Interviewer: The target is a MarR family transcriptional regulator from Pseudonocardiaceae: MNGNEKTGSPAAHPVVNHRMRAMLRAVGAGRGRVSCSSEPDLFIDGLSCGDQFAAHALAHQGLVRAARPGRPGELVPAVLTPAGQALVNPEQRSVA

The starting nanobody, numbered sequentially, is: EVQLVESGGGLVQAGGSLRLSCVASGIIISDDLMAWYRQPPGNERDWVATIYGTTIVYADSVKGRFTVSRDNAKNTLYLQMNSLEPEDTATYYCWDQDNDIWGQGTLVTVSS

Predicted starting complex, target first:
């Protein structure tokens, strides 16, 4: 999904850059935490991401969510949604 | 009716292993955010692990000792617990967060 130049279906084409894809890979590896808020901040390996605008966009696009409920402002583990999983390495797709 | 039913709890010595099952009926759990929680005697319910799609995350206290898996054909979630410690003594619950359904729990007691 690198640099999709054509605009068609707004919600059907998540817009992710190289940095955002790296964030998704880290979350998929179990290294991510998010703050419990309407604009979740993302932390990778315990460190605040330098580009929280990009991190908020991941949550807004439905690519990342909290793994459990928490108190307001609490950091909880992050997980990829199915849409977020589809944007990282195709080898992660399940084949029955 | 929608149900989650846990089983597999019991008494085990420290260092031992148990496998818990959570069988779902009335819903398909493969697309849901599913979690294991535990409630130690006299304490609040603690998060243990979450599975959503192919992503699994664990509480720090159980990483490397506990493994979550799911059998979609049996509509069943598992918790494999290895290297059990007395601190793991608790009633274990599965939760379907997306439907907000809890099981009744299964008691695990780890003796020293």
């Amino acid at each position: 999904m690198n640099g999709n130049e054509k605009t068609g279906s707004p919600a059907a084409h998540p817009v992710v850059n190289h940095r955002m894809r790296a964030m998704l890979r880290a979350v998929g590896a179990g290294r991510g935490r998010v703050s419990c808020s309407s604009e979740p901040d993302l932390f990778i390996d315990g460190l605040s991401c330098g580009d929280q605008f990009a991190a908020h966009a991941l949550a807004h696009q439905g690519l990342v969510r909290a793994a459990r409920p928490g108190r307001p402002g609490e950091l909880v583990p992050a997980v990829l949604t199915p849409a977020g999983q589809a944007l990282v390495n195709p080898e992660q797709r399940s084949v029955a | 009716e929608v149900q989650l039913v846990e089983s597999g709890g019991g008494l085990v010595q420290a260092g031992g292993s148990l496998r818990l099952s959570c069988v779902a009926s009335g819903i398909i759990i493969s697309d849901d955010l599913m979690a294991w929680y535990r409630q130690p005697p006299g304490n609040e319910r603690d998060w243990v692990a979450t599975i959503y799609g192919t992503t699994i995350v664990y509480a720090d206290s159980v990483k490397g000792r506990f493994t979550v898996s799911r059998d979609n054909a049996k509509n069943t979630l598992y918790l494999q617990m290895n290297s059990l410690e007395p601190e793991d003594t608790a009633t274990y619950y599965c939760w379907d967060q997306d439907n907000d359904i809890w099981g009744q729990g299964t008691l695990v007691t780890v003796s020293s």

Designer: Every structure and binding outcome here comes from a model's predictions, not from measurement.

Interviewer: The first round swaps the binder's threonine 50 to leucine and threonine 54 to serine, both in CDR2. What happens?

Designer: The pair scores far below the start, with no reliable binding mode. Thr50 originally hydrogen-bonds to the backbone of target Ala67, and Thr54 to target Gln85. Leucine's side chain cannot make such a bond, a plausible cause, though neither swap is isolated.

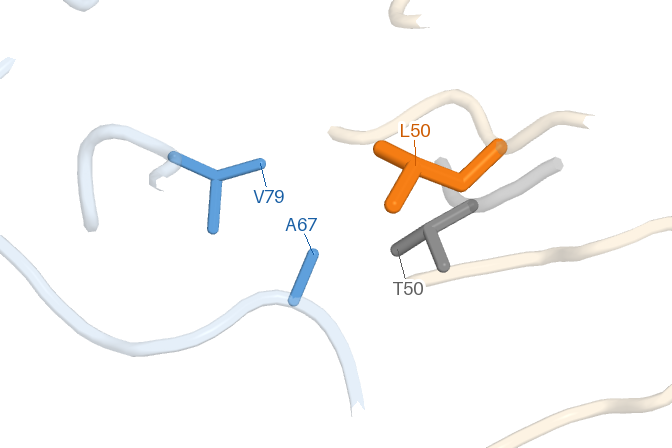
Threonine 50 to leucine near target Ala67 and Val79, with old side chains gray, new ones orange and target residues blue. Here and below, any dashes link polar atoms that lie close in one sampled model; some don't hold up in repeat predictions, and the text doesn't count them.

Interviewer: What about glutamine 97 to aspartate, in CDR3?

Designer: The predicted effect is negative. Gln97 rests against target Pro69, whereas aspartate forms a salt bridge with target Arg65. The binder's Asp98 loses its own bridge to that arginine, and its Val57 leaves target Pro77. The neighboring acids may compete for one partner.

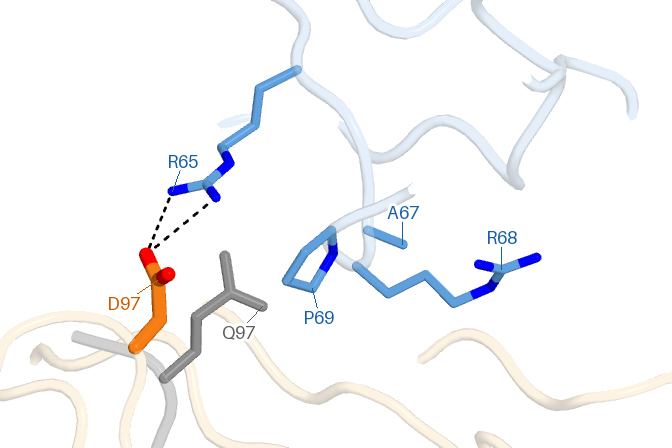
Glutamine 97 to aspartate, with target Arg65 and Pro69.

Interviewer: And threonine 55 to glutamine, in CDR2?

Designer: It is predicted to be beneficial and becomes the incumbent. Threonine touches target Val79 and hydrogen-bonds to Gln85. Glutamine keeps Val79, adds Gly28 and bonds instead to the target backbone at Val27 and Leu80. Its longer reach apparently outweighs the binder's Tyr52 losing contact with Val79.

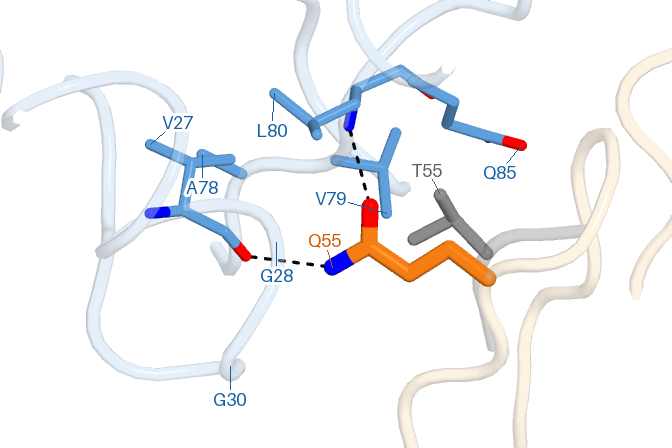
Threonine 55 to glutamine, among target Val27, Gly28, Val79 and Leu80.

Interviewer: How does asparagine 99 to serine fare?

Designer: It scores below the incumbent. Neither side chain holds a steady target contact, yet the binder's Gln97 loses target Pro69 and its Asp98 loses the Arg65 bridge. Asparagine may help shape CDR3.

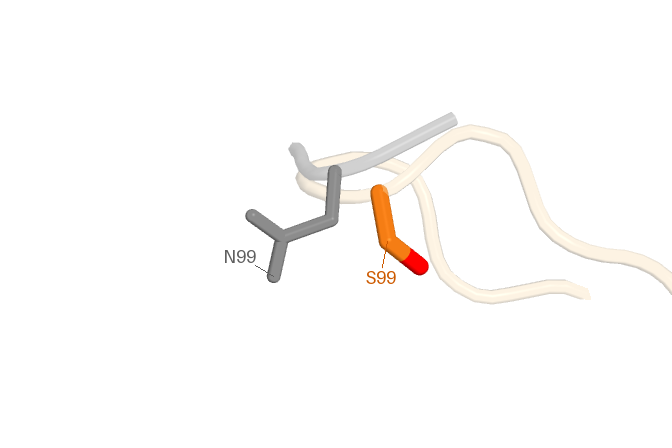
Asparagine 99 to serine, with no target residue nearby.

Interviewer: Methionine 34 to isoleucine, in CDR1?

Designer: That is predicted to be neutral, so the incumbent stays. Both residues are hydrophobic, and neither engages the target consistently.

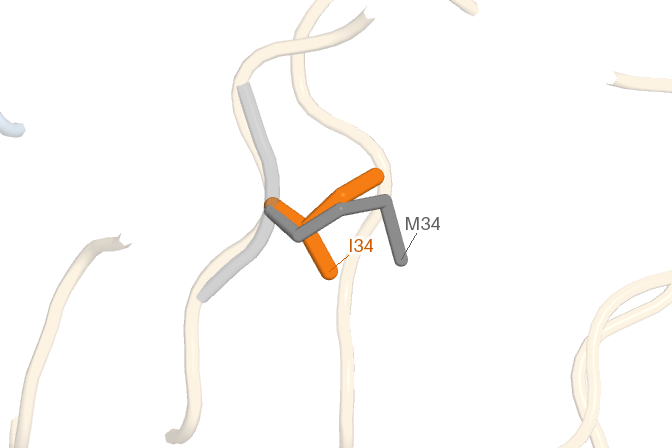
Methionine 34 to isoleucine, with no target residue nearby.

Interviewer: Suppose leucine 33 and tyrosine 52 both go to phenylalanine.

Designer: The predicted effect is strongly negative, leaving the complex uncertain. In the incumbent both touch target Arg65, and Tyr52 also hydrogen-bonds to it while contacting Thr81 and Pro82. Losing the hydroxyl or crowding position 33 could each be responsible.

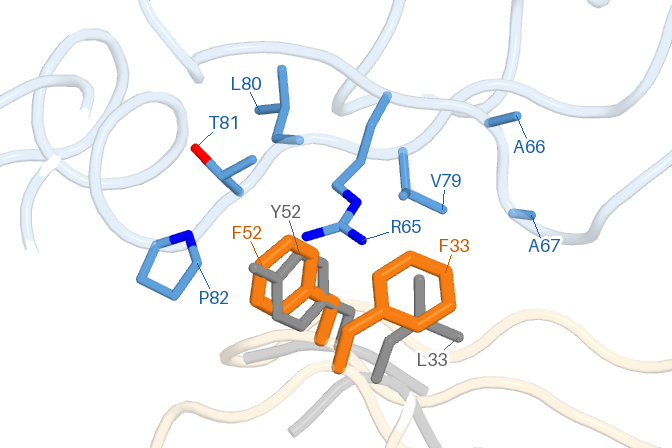
Tyrosine 52 and leucine 33 to phenylalanine, around target Arg65 and Pro82.

Interviewer: Next comes threonine 50 to phenylalanine, with tryptophan 95 to proline.

Designer: Together they score far below the incumbent and cannot be placed dependably. Phenylalanine lacks the hydroxyl for bonding to target Ala67, while proline removes the large ring lying against target Pro69 and may distort the base of CDR3.

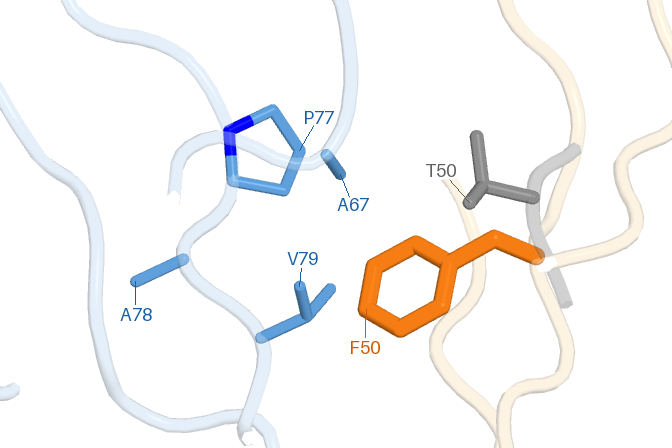
Threonine 50 to phenylalanine, near target Ala67 and Val79.

Interviewer: What of methionine 34 to isoleucine together with glutamine 97 to tryptophan?

Designer: This scores above the incumbent, and both carry forward. Where glutamine meets only target Pro69, tryptophan's broad ring covers the stretch from Arg65 to Pro69, although the binder's Tyr52 loses its hydrogen bond to Arg65. Since Ile34 alone is neutral and makes no steady contact, tryptophan probably supplies the gain.

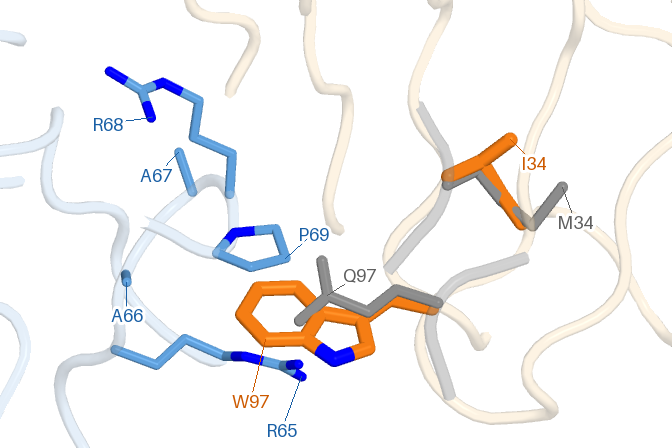
Glutamine 97 to tryptophan and methionine 34 to isoleucine, with target Arg65 through Pro69.

Interviewer: Then glutamine 55 to serine, with tryptophan 97 back to glutamine?

Designer: The combination is predicted to be deleterious. Serine retains target Val79 and the Leu80 backbone bond but misses Val27 and Gly28, and Gln97 merely grazes the stretch tryptophan covers. A new salt bridge from binder Asp60 to target Arg33 does not appear to compensate.

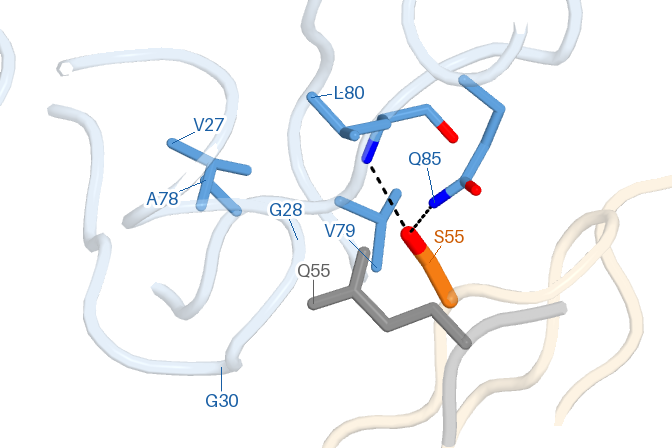
Glutamine 55 to serine, with target Val27, Gly28, Val79 and Leu80.

Interviewer: How about glycine 53 to aspartate and threonine 54 to isoleucine?

Designer: The predicted effect is positive, making this the incumbent. Glycine hardly reaches target Gln85, whereas aspartate settles against Pro82. Isoleucine trades threonine's Gln85 hydrogen bonds and Arg93 contact for packing against target Gln85 and Val95. The binder's Tyr52 also gains target Val79 and Leu80, suggesting a snugger CDR2.

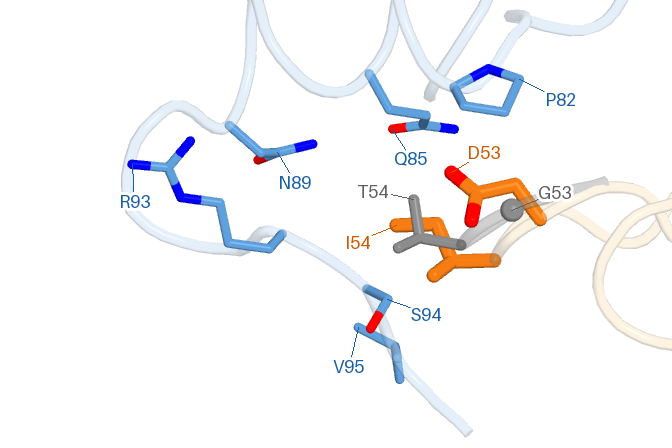
Threonine 54 to isoleucine and glycine 53 to aspartate, near target Pro82, Gln85 and Val95.

Interviewer: Threonine 50 to asparagine, plus tyrosine 52 to valine?

Designer: These score far below the incumbent, with no trustworthy arrangement. Tyr52 spans target Arg65 and Val79 through Pro82, probably too much surface for valine. Asparagine is polar, but its shape may not suit the bond to target Ala67.

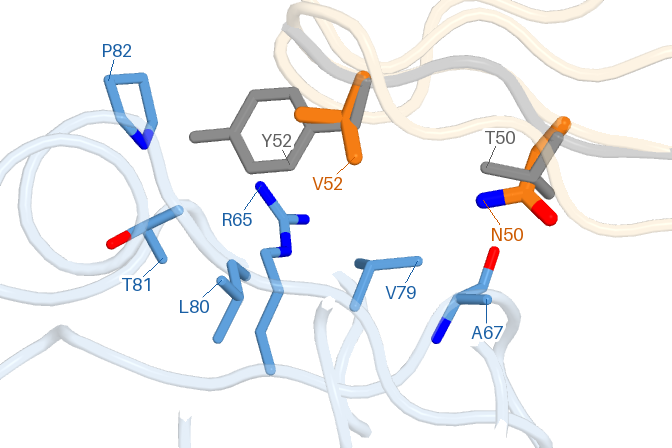
Tyrosine 52 to valine and threonine 50 to asparagine, overlaid on the earlier pose near target Ala67 and Val79 through Pro82.

Interviewer: And tyrosine 52 to aspartate with tryptophan 97 to serine?

Designer: They are predicted to be strongly deleterious, and the binding mode is unresolved. Two broad rings, one over target Val79 through Pro82 and one over Ala66 through Pro69, give way to small polar groups, which likely strips away much of the packing.

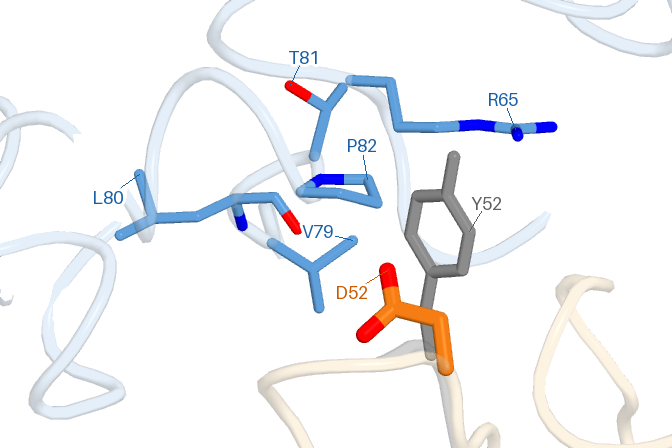
Tyrosine 52 to aspartate, overlaid on the earlier pose beside target Arg65 and Val79 through Pro82.

Interviewer: What follows from aspartate 32 to glutamate and tyrosine 52 to threonine?

Designer: The variant scores below the incumbent. Neither acid at CDR1 position 32 has a steady partner, while Thr52 keeps only target Val79 from tyrosine's patch. Binder Leu33 and Asp53 also lose contacts, though Ile54 and Trp97 gain some. The missing ring is the likelier cause, but it is not isolated.

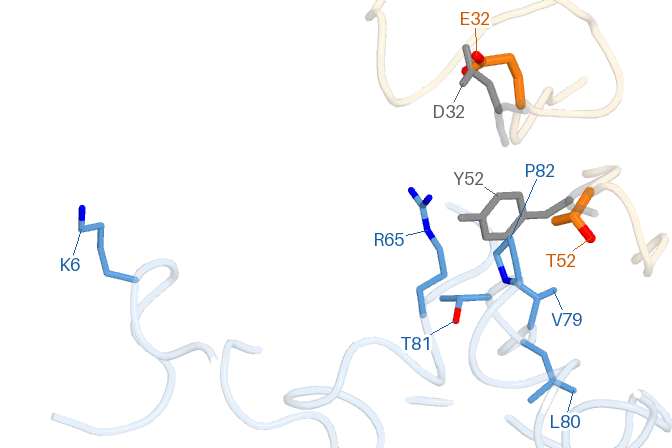
Tyrosine 52 to threonine and aspartate 32 to glutamate, with target Arg65 and Val79 through Pro82.

Interviewer: What if isoleucine 54 returns to threonine?

Designer: The predicted effect is negative. Threonine regains a hydrogen bond to target Gln85 but gives up Val95. Binder Asp53 loses target Pro82, and binder Gln55 loses Val27 and Gly28 while adding contact with Leu80. So isoleucine itself contributes here, perhaps by seating the whole loop.

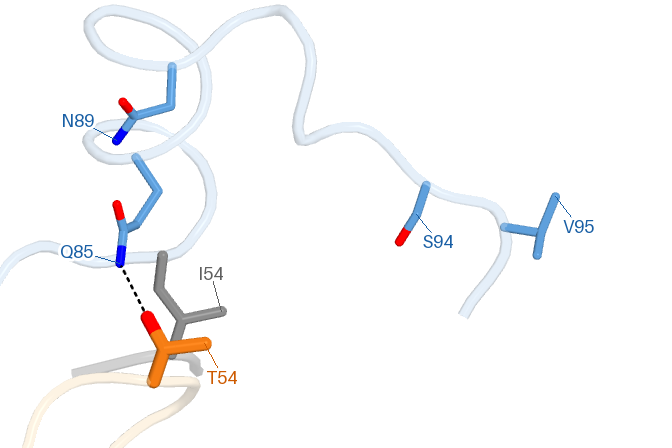
Isoleucine 54 to threonine, near target Gln85 and Val95.

Interviewer: Leucine 33 to aspartate, with threonine 50 to serine?

Designer: That scores far below the incumbent, and its placement is doubtful. Leu33 lies against target Arg65 and Ala67, and Thr50 also meets Ala67. Aspartate could in principle pair with arginine, and serine keeps a hydroxyl, but both shed nonpolar surface that this spot may need.

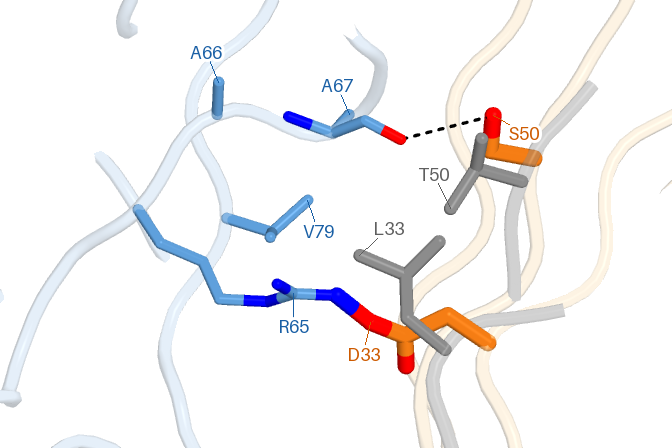
Leucine 33 to aspartate and threonine 50 to serine, around target Arg65 and Ala67.

Interviewer: Consider threonine 50 to phenylalanine alongside glutamine 55 to methionine.

Designer: The pair is predicted to be strongly deleterious, with no convincing complex. Neither new side chain can reproduce the incumbent's hydrogen bonds to the target backbone, at Ala67 for Thr50 and at Val27 and Leu80 for Gln55. Either loss might matter.

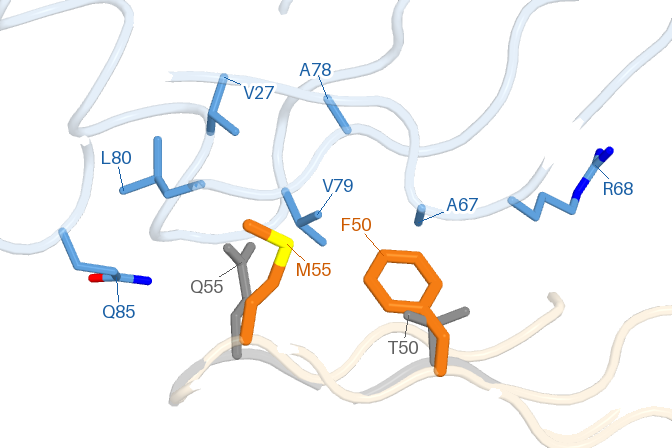
Glutamine 55 to methionine and threonine 50 to phenylalanine, overlaid on the earlier pose near target Val27, Ala67 and Leu80.

Interviewer: And leucine 33 to proline with aspartate 98 to phenylalanine?

Designer: The predicted effect is strongly negative. Proline loses leucine's contacts with target Arg65 and Ala67, and phenylalanine touches Arg65 but cannot form a salt bridge. Binder Val57 and Trp97 pick up target Ala67 and Arg65 respectively, but Val57 loses Val79 and binder Tyr52 loses Leu80. The blame cannot be divided between the swaps.

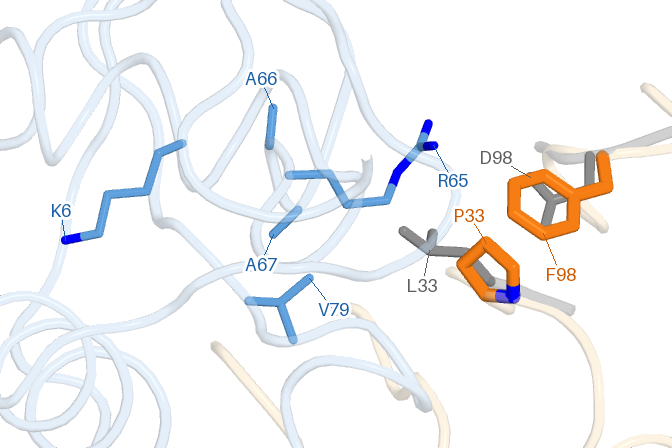
Leucine 33 to proline and aspartate 98 to phenylalanine, around target Arg65 and Ala67.

Interviewer: Which design comes out best overall?

Designer: The one carrying Ile34, Asp53, Ile54, Gln55 and Trp97. It scores far above the start and has a confidently predicted interface: EVQLVESGGGLVQAGGSLRLSCVASGIIISDDLIAWYRQPPGNERDWVATIYDIQIVYADSVKGRFTVSRDNAKNTLYLQMNSLEPEDTATYYCWDWDNDIWGQGTLVTVSS

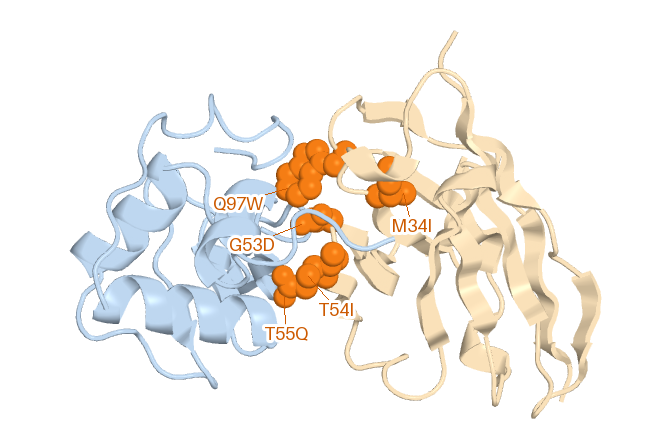
The final complex, with the target pale blue, the binder pale orange and changed side chains as orange spheres.

Interviewer: So what does this target want from a binder?

Designer: The predictions favor broad aromatic coverage of two target stretches: binder Trp97 over Ala66 through Pro69, and Tyr52 over Arg65 and Val79 through Pro82. Binder Trp47, Trp95 and Val57 add surrounding packing. Position 55 suits a long polar side chain that reaches the target backbone, and position 54 a hydrophobic one against target Val95, with binder Asp53 alongside.

They also favor keeping binder Thr50 bonded to target Ala67, with Leu33 beside it and Asp98 paired with target Arg65, although those three are only ever changed alongside other swaps. The things to avoid are shrinking the rings at 52 and 97, placing an acid at 97 next to Asp98, and assuming that a residue without target contacts, such as binder Asn99, is free to change.